# Fitting a minibinder to a toxin's helices and strand edge

The site on this Enterobacterales toxin posed a mixed chemical problem. Its helices placed aliphatic and aromatic side chains among acids and amides, and a neighbouring strand offered backbone hydrogen bonds. A binder had to cover the nonpolar surface without burying polar groups unpaired.

Target sequence: MLVKKINLTPKALEDLENIWFYSQQHFGMNKADEYINRISAIFDVLSQHEIGTRRDELGENILSIPIEKHVIFFISSPLDIVIIRILNQAQDINITTFWK

Starting minibinder, 63 residues: MKLSFKKLEEDDSEEELKEALKVYKKFKKEIKKNPDAVLPKEDFDFYLMGRLYLKYKKIKLKQ

The two are predicted to dock like this:
């Protein structure tokens, strides 16, 4: 089994910052850290396993996988995983909001 | 490395903070030169720590 490299886009990093800050404001720093660490653990799963749901309506080669209150959107290639967005499941996710 | 932003408030975190800010600033410059730049996961904790520390401090200082 090949282990893929995990790379994050600037927009995915912004999404993670916003998730941490919201969690910190509502639940405190410990809970915010724990949640971000759980999301990061899913990145490790993506590096080791070919999983995810195709999201062709959002773009070529876009995959998604849910994690608690959020959905991770990524592109999988032979050597790496590129994390594109991490959006709240309650959001209206369409081509306009995804690429905004 | 596990992410722990609580360390950023502690007196003995100055070295970790300086490294986190360096990683954050380096990637910010990289994005300006290359819009397609990506951050490897290995730098993730330090980058996010640096960015959130600046934002978190601004909120505390507004009081």
């Amino acid at each position: 089994m090949l282990v893929k490299k995990i790379n994050l886009t600037p927009k995915a990093l912004e999404d993670l910052e916003n998730i941490w800050f919201y969690s910190q404001q509502h639940f405190g720093m410990n809970k915010a850290d724990e949640y971000i660490n759980r999301i990061s653990a899913i990145f490790d799963v993506l590096s080791q396993h070919e999983i995810g749901t195709r999201r062709d309506e959002l773009g070529e080669n876009i995959l998604s996988i849910p994690i608690e209150k959020h959905v991770i959107f990524f592109i999988s290639s032979p050597l790496d995983i590129v994390i594109i967005r991490i959006l709240n499941q309650a959001q209206d996710i369409n081509i306009t909001t995804f690429w905004k | 490395m596990k992410l722990s932003f609580k360390k950023l408030e502690e007196d003995d975190s100055e070295e970790e903070l300086k490294e986190a800010l360096k990683v954050y600033k380096k990637f910010k410059k990289e994005i300006k030169k290359n819009p397609d730049a990506v951050l490897p996961k290995e730098d993730f904790d330090f980058y996010l720590m640096g960015r959130l520390y600046l934002k978190y401090k601004k909120i505390k200082l507004k009081q």

Nothing here was measured; every structure and outcome was a prediction. Each trial was compared with the parent, the best design up to that point, and all substitutions were in the binder.

## The N-terminal loop and the strand edge

In trial 1, introducing Leu3→Asn was predicted to leave binding about the same. In the binder's N-terminal loop, leucine had rested against target Ile36 and made a backbone hydrogen bond to target Asn37. Asparagine only grazed target Asp33, and binder Phe44 and Leu52 also lost some packing. The contacts did not explain why these losses cost so little. The parent was kept.

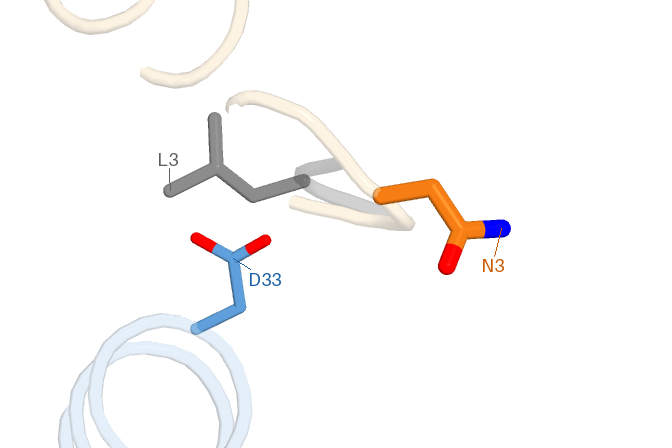
Leu3→Asn beside target Asp33, with the old binder laid onto the new pose, the old side chain gray, the new one orange and target residues blue. In every panel, a dashed line is a polar contact in that particular model; some don't hold up in repeat predictions, and the text doesn't count them.

For Leu39→Phe, Lys41→Met and Arg51→Tyr together, in trial 2, the model indicated a weaker interface. Binder loop position 39 and helix 3 position 41 kept their backbone hydrogen bonds to target Leu8 and Ile6, and both gained nonpolar contact. However, methionine gave up the salt bridge to target Asp44, and tyrosine, further along helix 3, gave up the one to target Glu17. Lost charge pairing was a plausible cause, though no single substitution could be blamed. None was carried forward.

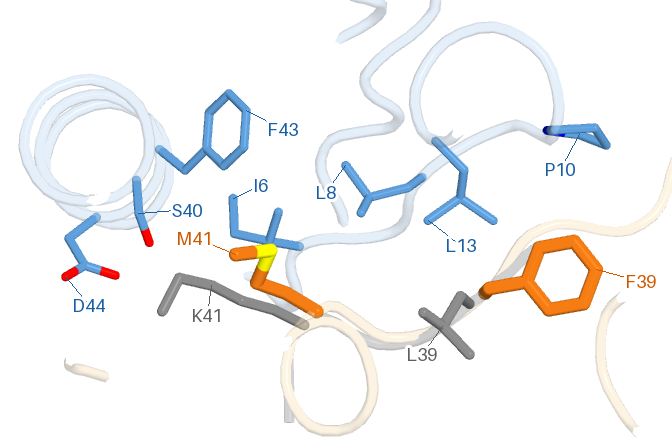
Lys41→Met and Leu39→Phe among target Ile6, Leu8, Pro10, Leu13, Phe43 and Asp44.

## Aromatic contacts from helices 2 and 3

Trial 3 combined Phe27→Gly, Ile31→Val and Tyr56→Val, and here predicted binding fell sharply. On the parent's helix 2, Phe27 had covered target Pro10 and Leu13, with binder Ile31 also meeting that proline. Binder Tyr56, on helix 3, had lain against target Trp20, Gln24 and Met29. The variant could not be placed reliably, so its contacts were unknown. Shrinking all three side chains probably removed too much packing, and the parent stood.

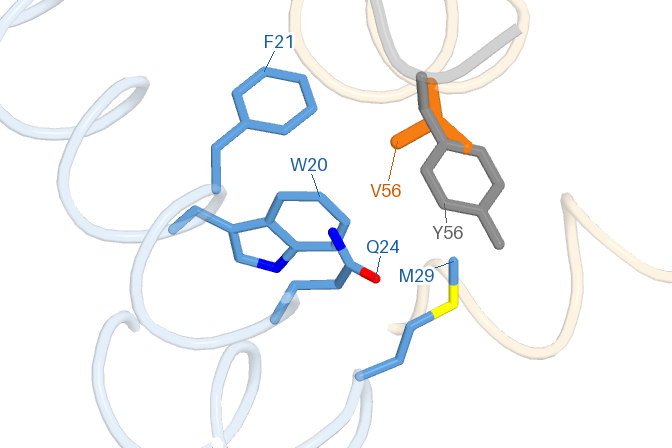
Tyr56→Val near target Trp20, Phe21, Gln24 and Met29.

The change in trial 4 was Phe27→Met alone, and the computed verdict was strongly destabilizing for binding. Again no trustworthy bound arrangement emerged. Methionine is hydrophobic but flexible, which suggested that the rigid ring mattered, either against target Pro10 and Leu13 or within the binder's own fold. Phenylalanine stayed.

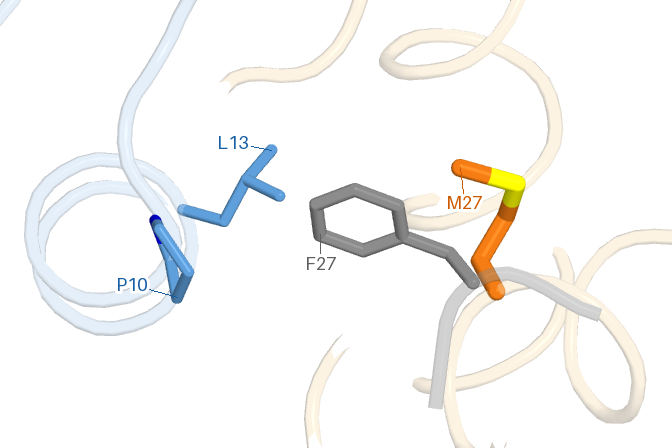
Phe27→Met beside target Pro10 and Leu13.

## Along helix 3

Introducing Phe44→Met in trial 5 raised predicted binding. From binder helix 3, phenylalanine had contacted target Leu8, Leu13, Leu16 and Ile36. Methionine kept target Leu8 and Leu16 and reached target Phe43, while binder Lys41 gained packing against target Ser40. A flexible, unbranched chain may have fitted this hydrophobic cluster more comfortably than a ring. This variant became the parent.

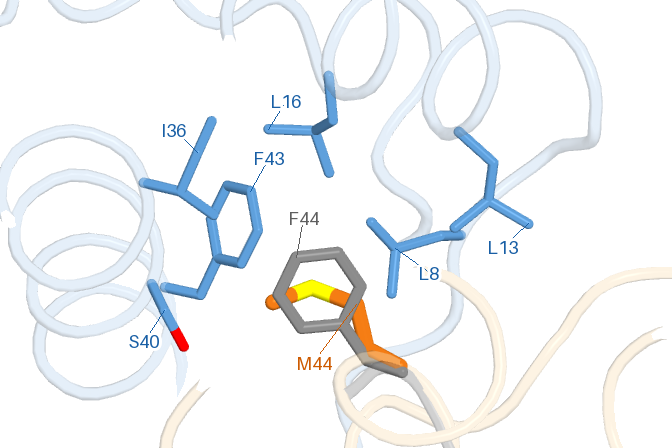
Phe44→Met among target Leu8, Leu13, Leu16, Ile36, Ser40 and Phe43.

In trial 6, the model indicated that Leu52→Ile left the interface about as strong. Leucine had touched target Glu17, Trp20 and Phe21; isoleucine kept only the aromatic partners, and binder Tyr56 lost contact with target Trp20. Either aliphatic isomer seemed adequate against these rings. The substitution was not adopted in this trial.

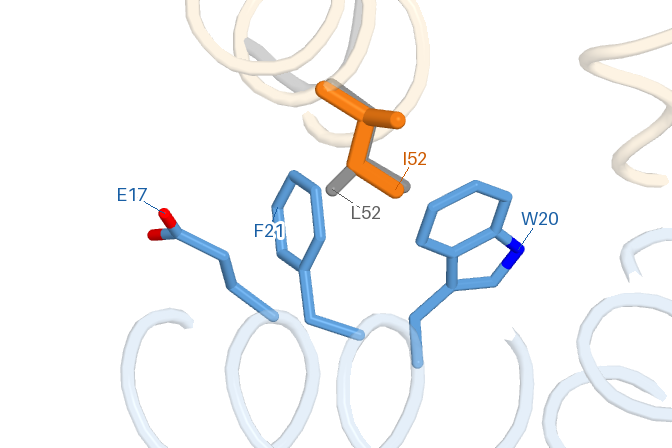
Leu52→Ile near target Glu17, Trp20 and Phe21.

Trial 7 tested Lys41→Leu, which lowered predicted binding severely. Lysine had paired its backbone with target Ile6, packed against target Ile6, Ser40 and Phe43, hydrogen-bonded to that serine and formed a salt bridge with target Asp44. The leucine variant gave no dependable complex. The site appeared to suit a long hydrocarbon stem ending in a positive charge, consistent with trial 2, where methionine had also removed the charge. Lysine was retained.

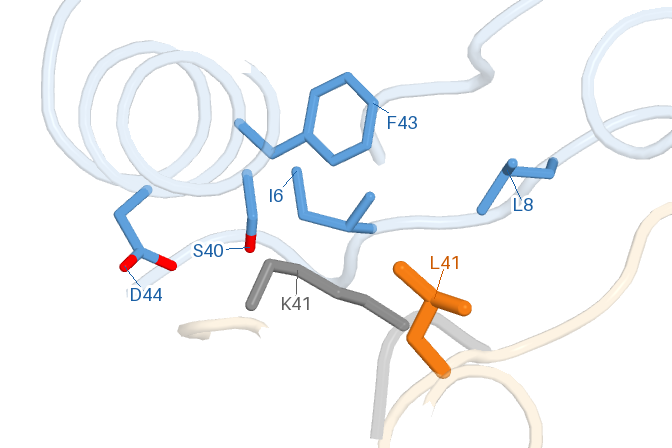
Lys41→Leu among target Ile6, Leu8, Ser40, Phe43 and Asp44.

## The N-terminus and helix 1

For Lys2→His, in trial 8, the computed verdict was neutral for binding. Both side chains leaned on target Asn37 from the N-terminal loop, so lysine's charge seemed dispensable there. Binder Tyr56 lost its contacts with target Trp20 and Met29 without evident penalty. The parent was unchanged.

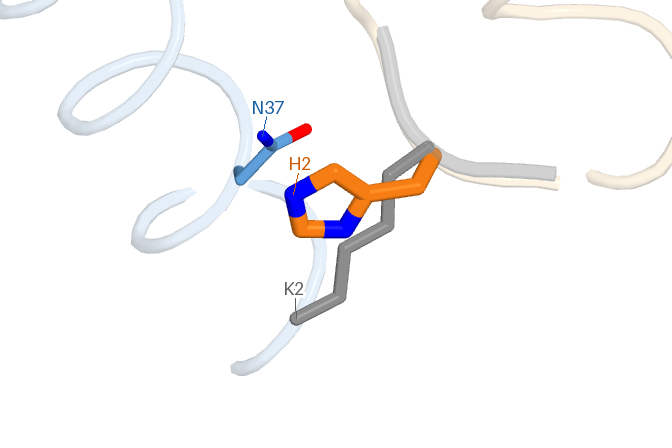
Lys2→His beside target Asn37.

Introducing Phe5→Ile in trial 9 was predicted to leave binding intact. At this helix 1 position, isoleucine reproduced phenylalanine's packing against target Trp20 and Met29 and its backbone hydrogen bond to target Asp33. Hydrophobic bulk apparently sufficed without a ring. The parent kept its phenylalanine.

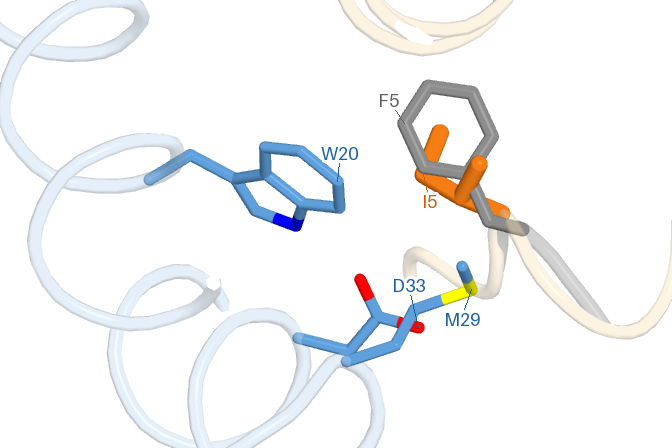
Phe5→Ile near target Trp20, Met29 and Asp33.

## The charged face of helix 3

Trial 10 joined Arg51→Lys, Leu52→Ile and Lys55→Arg, and the model indicated a stronger interface. Binder positions 51 and 55 both kept their salt bridges to target Glu17. Arginine at 55 still lay against target Phe21, but now also packed along the glutamate and hydrogen-bonded to target Asn18. Isoleucine again contacted target Trp20 and Phe21. Elsewhere, binder Lys6 gained a backbone hydrogen bond to target Asp33, and binder Met44 lost target Leu16.

Arginine's broad guanidinium group can serve neighbouring acceptors, which may have helped. Since Leu52→Ile alone had been neutral, the gain probably involved the swapped basic residues, but neither was tested separately. All three substitutions entered the parent.

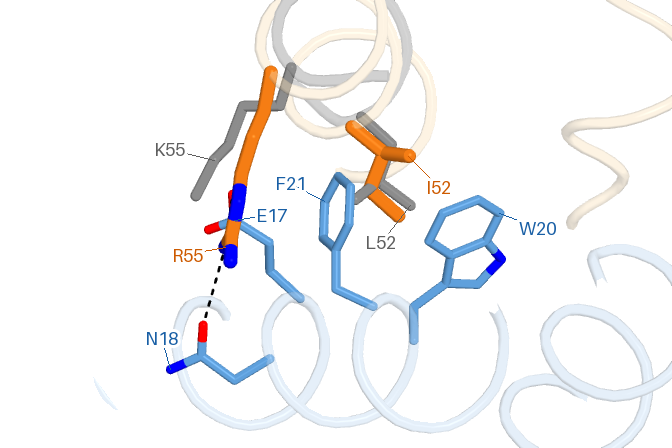
Lys55→Arg and Leu52→Ile near target Glu17, Asn18, Trp20 and Phe21.

## Helix 1

Trial 11 tested Lys6→Gln, and here predicted binding held steady. Glutamine preserved the backbone hydrogen bond to target Asp33 and added a hydrogen bond to target Asn30. The new bond may simply have replaced one with water, bringing little net gain. The parent stood.

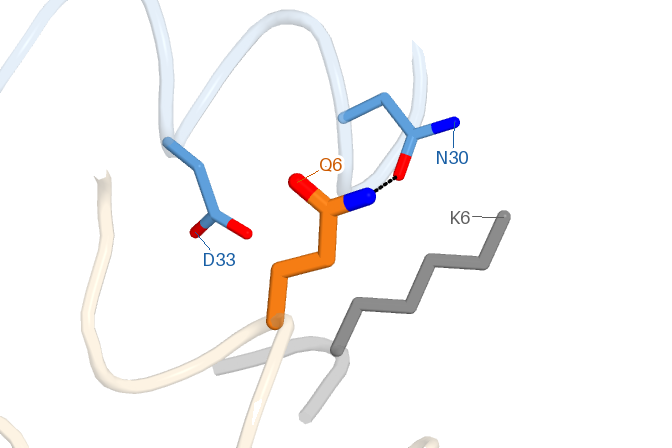
Lys6→Gln near target Asn30 and Asp33.

The change in trial 12 was Lys6→Leu, and the computed verdict was neutral. Leucine settled against target Met29 and Asn30, while the backbone bond to target Asp33 disappeared. With charged, polar and nonpolar residues performing alike, this position seemed tolerant. Lysine remained.

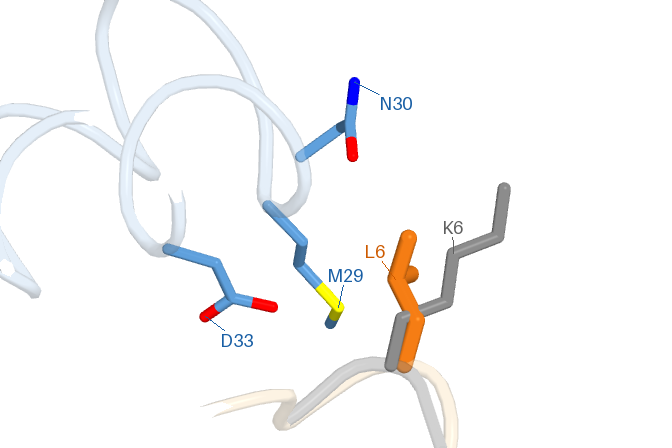
Lys6→Leu near target Met29, Asn30 and Asp33.

## Around target Leu13

Introducing Leu39→Val in trial 13 left predicted binding essentially unchanged. The smaller loop residue kept both the backbone pairing with target Leu8 and the contact with target Leu13, which binder Leu48 now also reached. Binder Phe27 lost its contacts with target Pro10 and Leu13, hinting that its sensitivity in trial 4 partly reflected a role in the binder's fold. Valine was not carried forward.

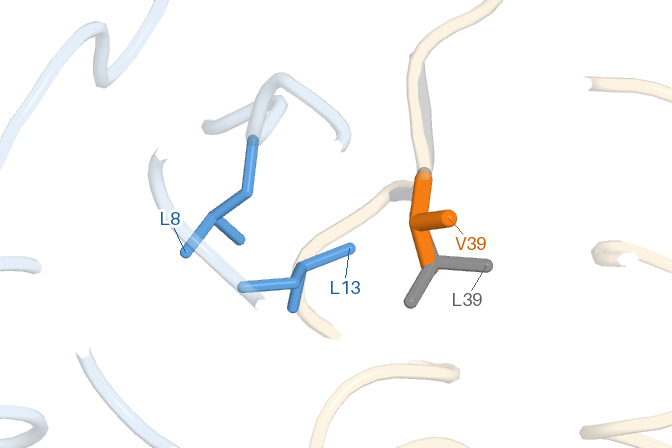
Leu39→Val beside target Leu8 and Leu13.

In trial 14, the model indicated that Tyr47→Ile greatly weakened the interface. Both residues contacted target Leu13 from helix 3. Binder Lys6 lost its backbone bond to target Asp33 and binder Lys41 its packing against target Ser40, while binder Leu48 gained target Glu17. These shifts did not readily explain so large a drop, though a β-branched residue might have disturbed the helix or its seating. Tyrosine stayed.

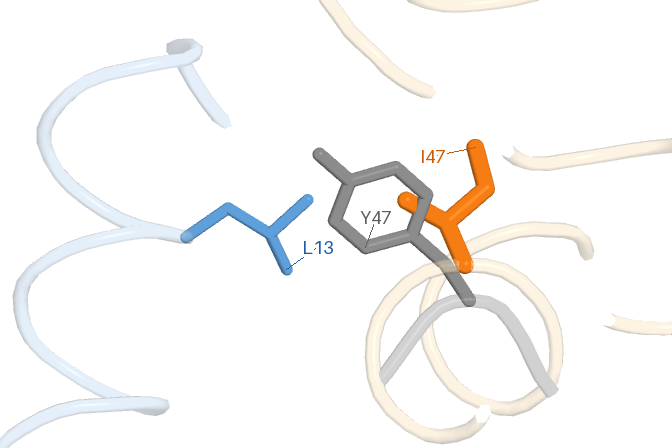
Tyr47→Ile beside target Leu13.

## The loops and the periphery

Trial 15 tested Leu3→Phe, and here predicted binding rose. Phenylalanine kept leucine's contact with target Ile36 and the backbone hydrogen bond to target Asn37, and extended to target Trp20 and Asp33. Binder Lys6 gained contact with target Asn30 and binder Leu48 with target Leu13, while binder Arg55 lost its packing against target Glu17 but kept the salt bridge. Given the neutral asparagine in trial 1, leucine had perhaps contributed little, whereas a ring was large enough to reach the tryptophan. This variant became the parent.

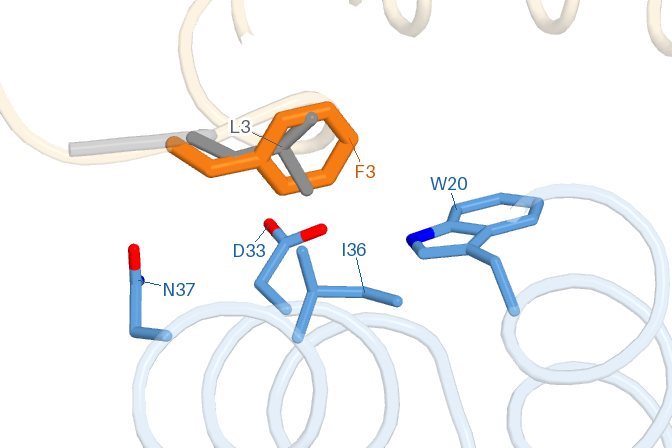
Leu3→Phe among target Trp20, Asp33, Ile36 and Asn37.

For Glu30→Lys, Pro40→Ser and Ile59→Gln, in trial 16, the computed verdict was neutral for binding. Binder position 30, on helix 2, made no persistent target contact with either charge. Proline in the loop had only brushed target Ile6 and Asn7, and serine made similarly faint contacts from target Lys5 to Leu8. On helix 3, glutamine met target Phe21 as isoleucine had. Little changed at the interface, and the parent was kept.

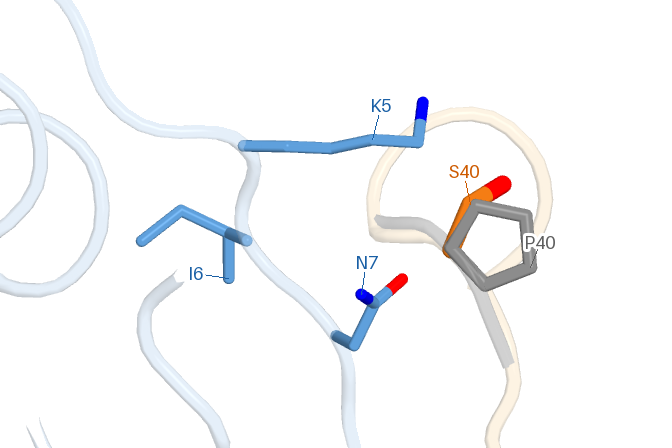
Pro40→Ser near target Lys5, Ile6 and Asn7.

## The whole interface

The best design came from trial 15 and carried Leu3→Phe, Phe44→Met, Arg51→Lys, Leu52→Ile and Lys55→Arg. It was predicted to bind far better than the start, with a confidently modelled interface.

Final sequence: MKFSFKKLEEDDSEEELKEALKVYKKFKKEIKKNPDAVLPKEDMDFYLMGKIYLRYKKIKLKQ

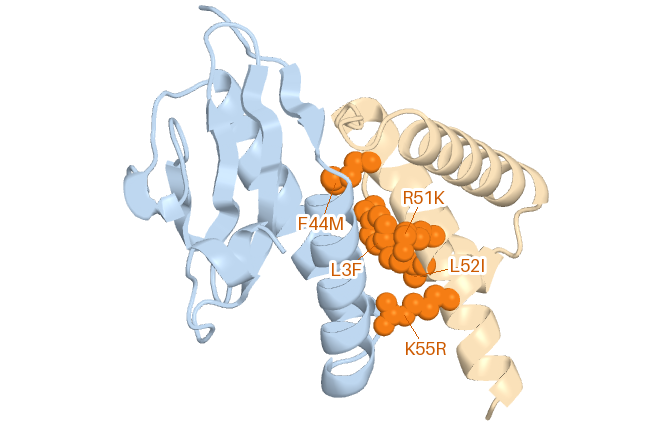
The whole final complex, with the target pale blue, the binder pale orange and side chains that differ from the start as orange spheres.

The predictions favored a binder that paired its backbone at positions 39 and 41 with the target strand and met the target's acids with positive charges: lysine at 41 for target Asp44, and lysine at 51 with arginine at 55 for target Glu17. Among nonpolar contacts, they favored flexible methionine at 44 against target Leu8 and Phe43, and phenylalanine at 3 spanning target Trp20 and Ile36. Binder positions 5, 39 and 52 accepted alternative hydrophobic residues, while 2 and 6 tolerated changes in chemistry.

The predictions argued against replacing the binder's rings at Phe27 and Tyr47 or trading its salt bridges for uncharged packing, especially at Lys41. At those three positions, hydrophobic character alone was not enough to preserve predicted binding.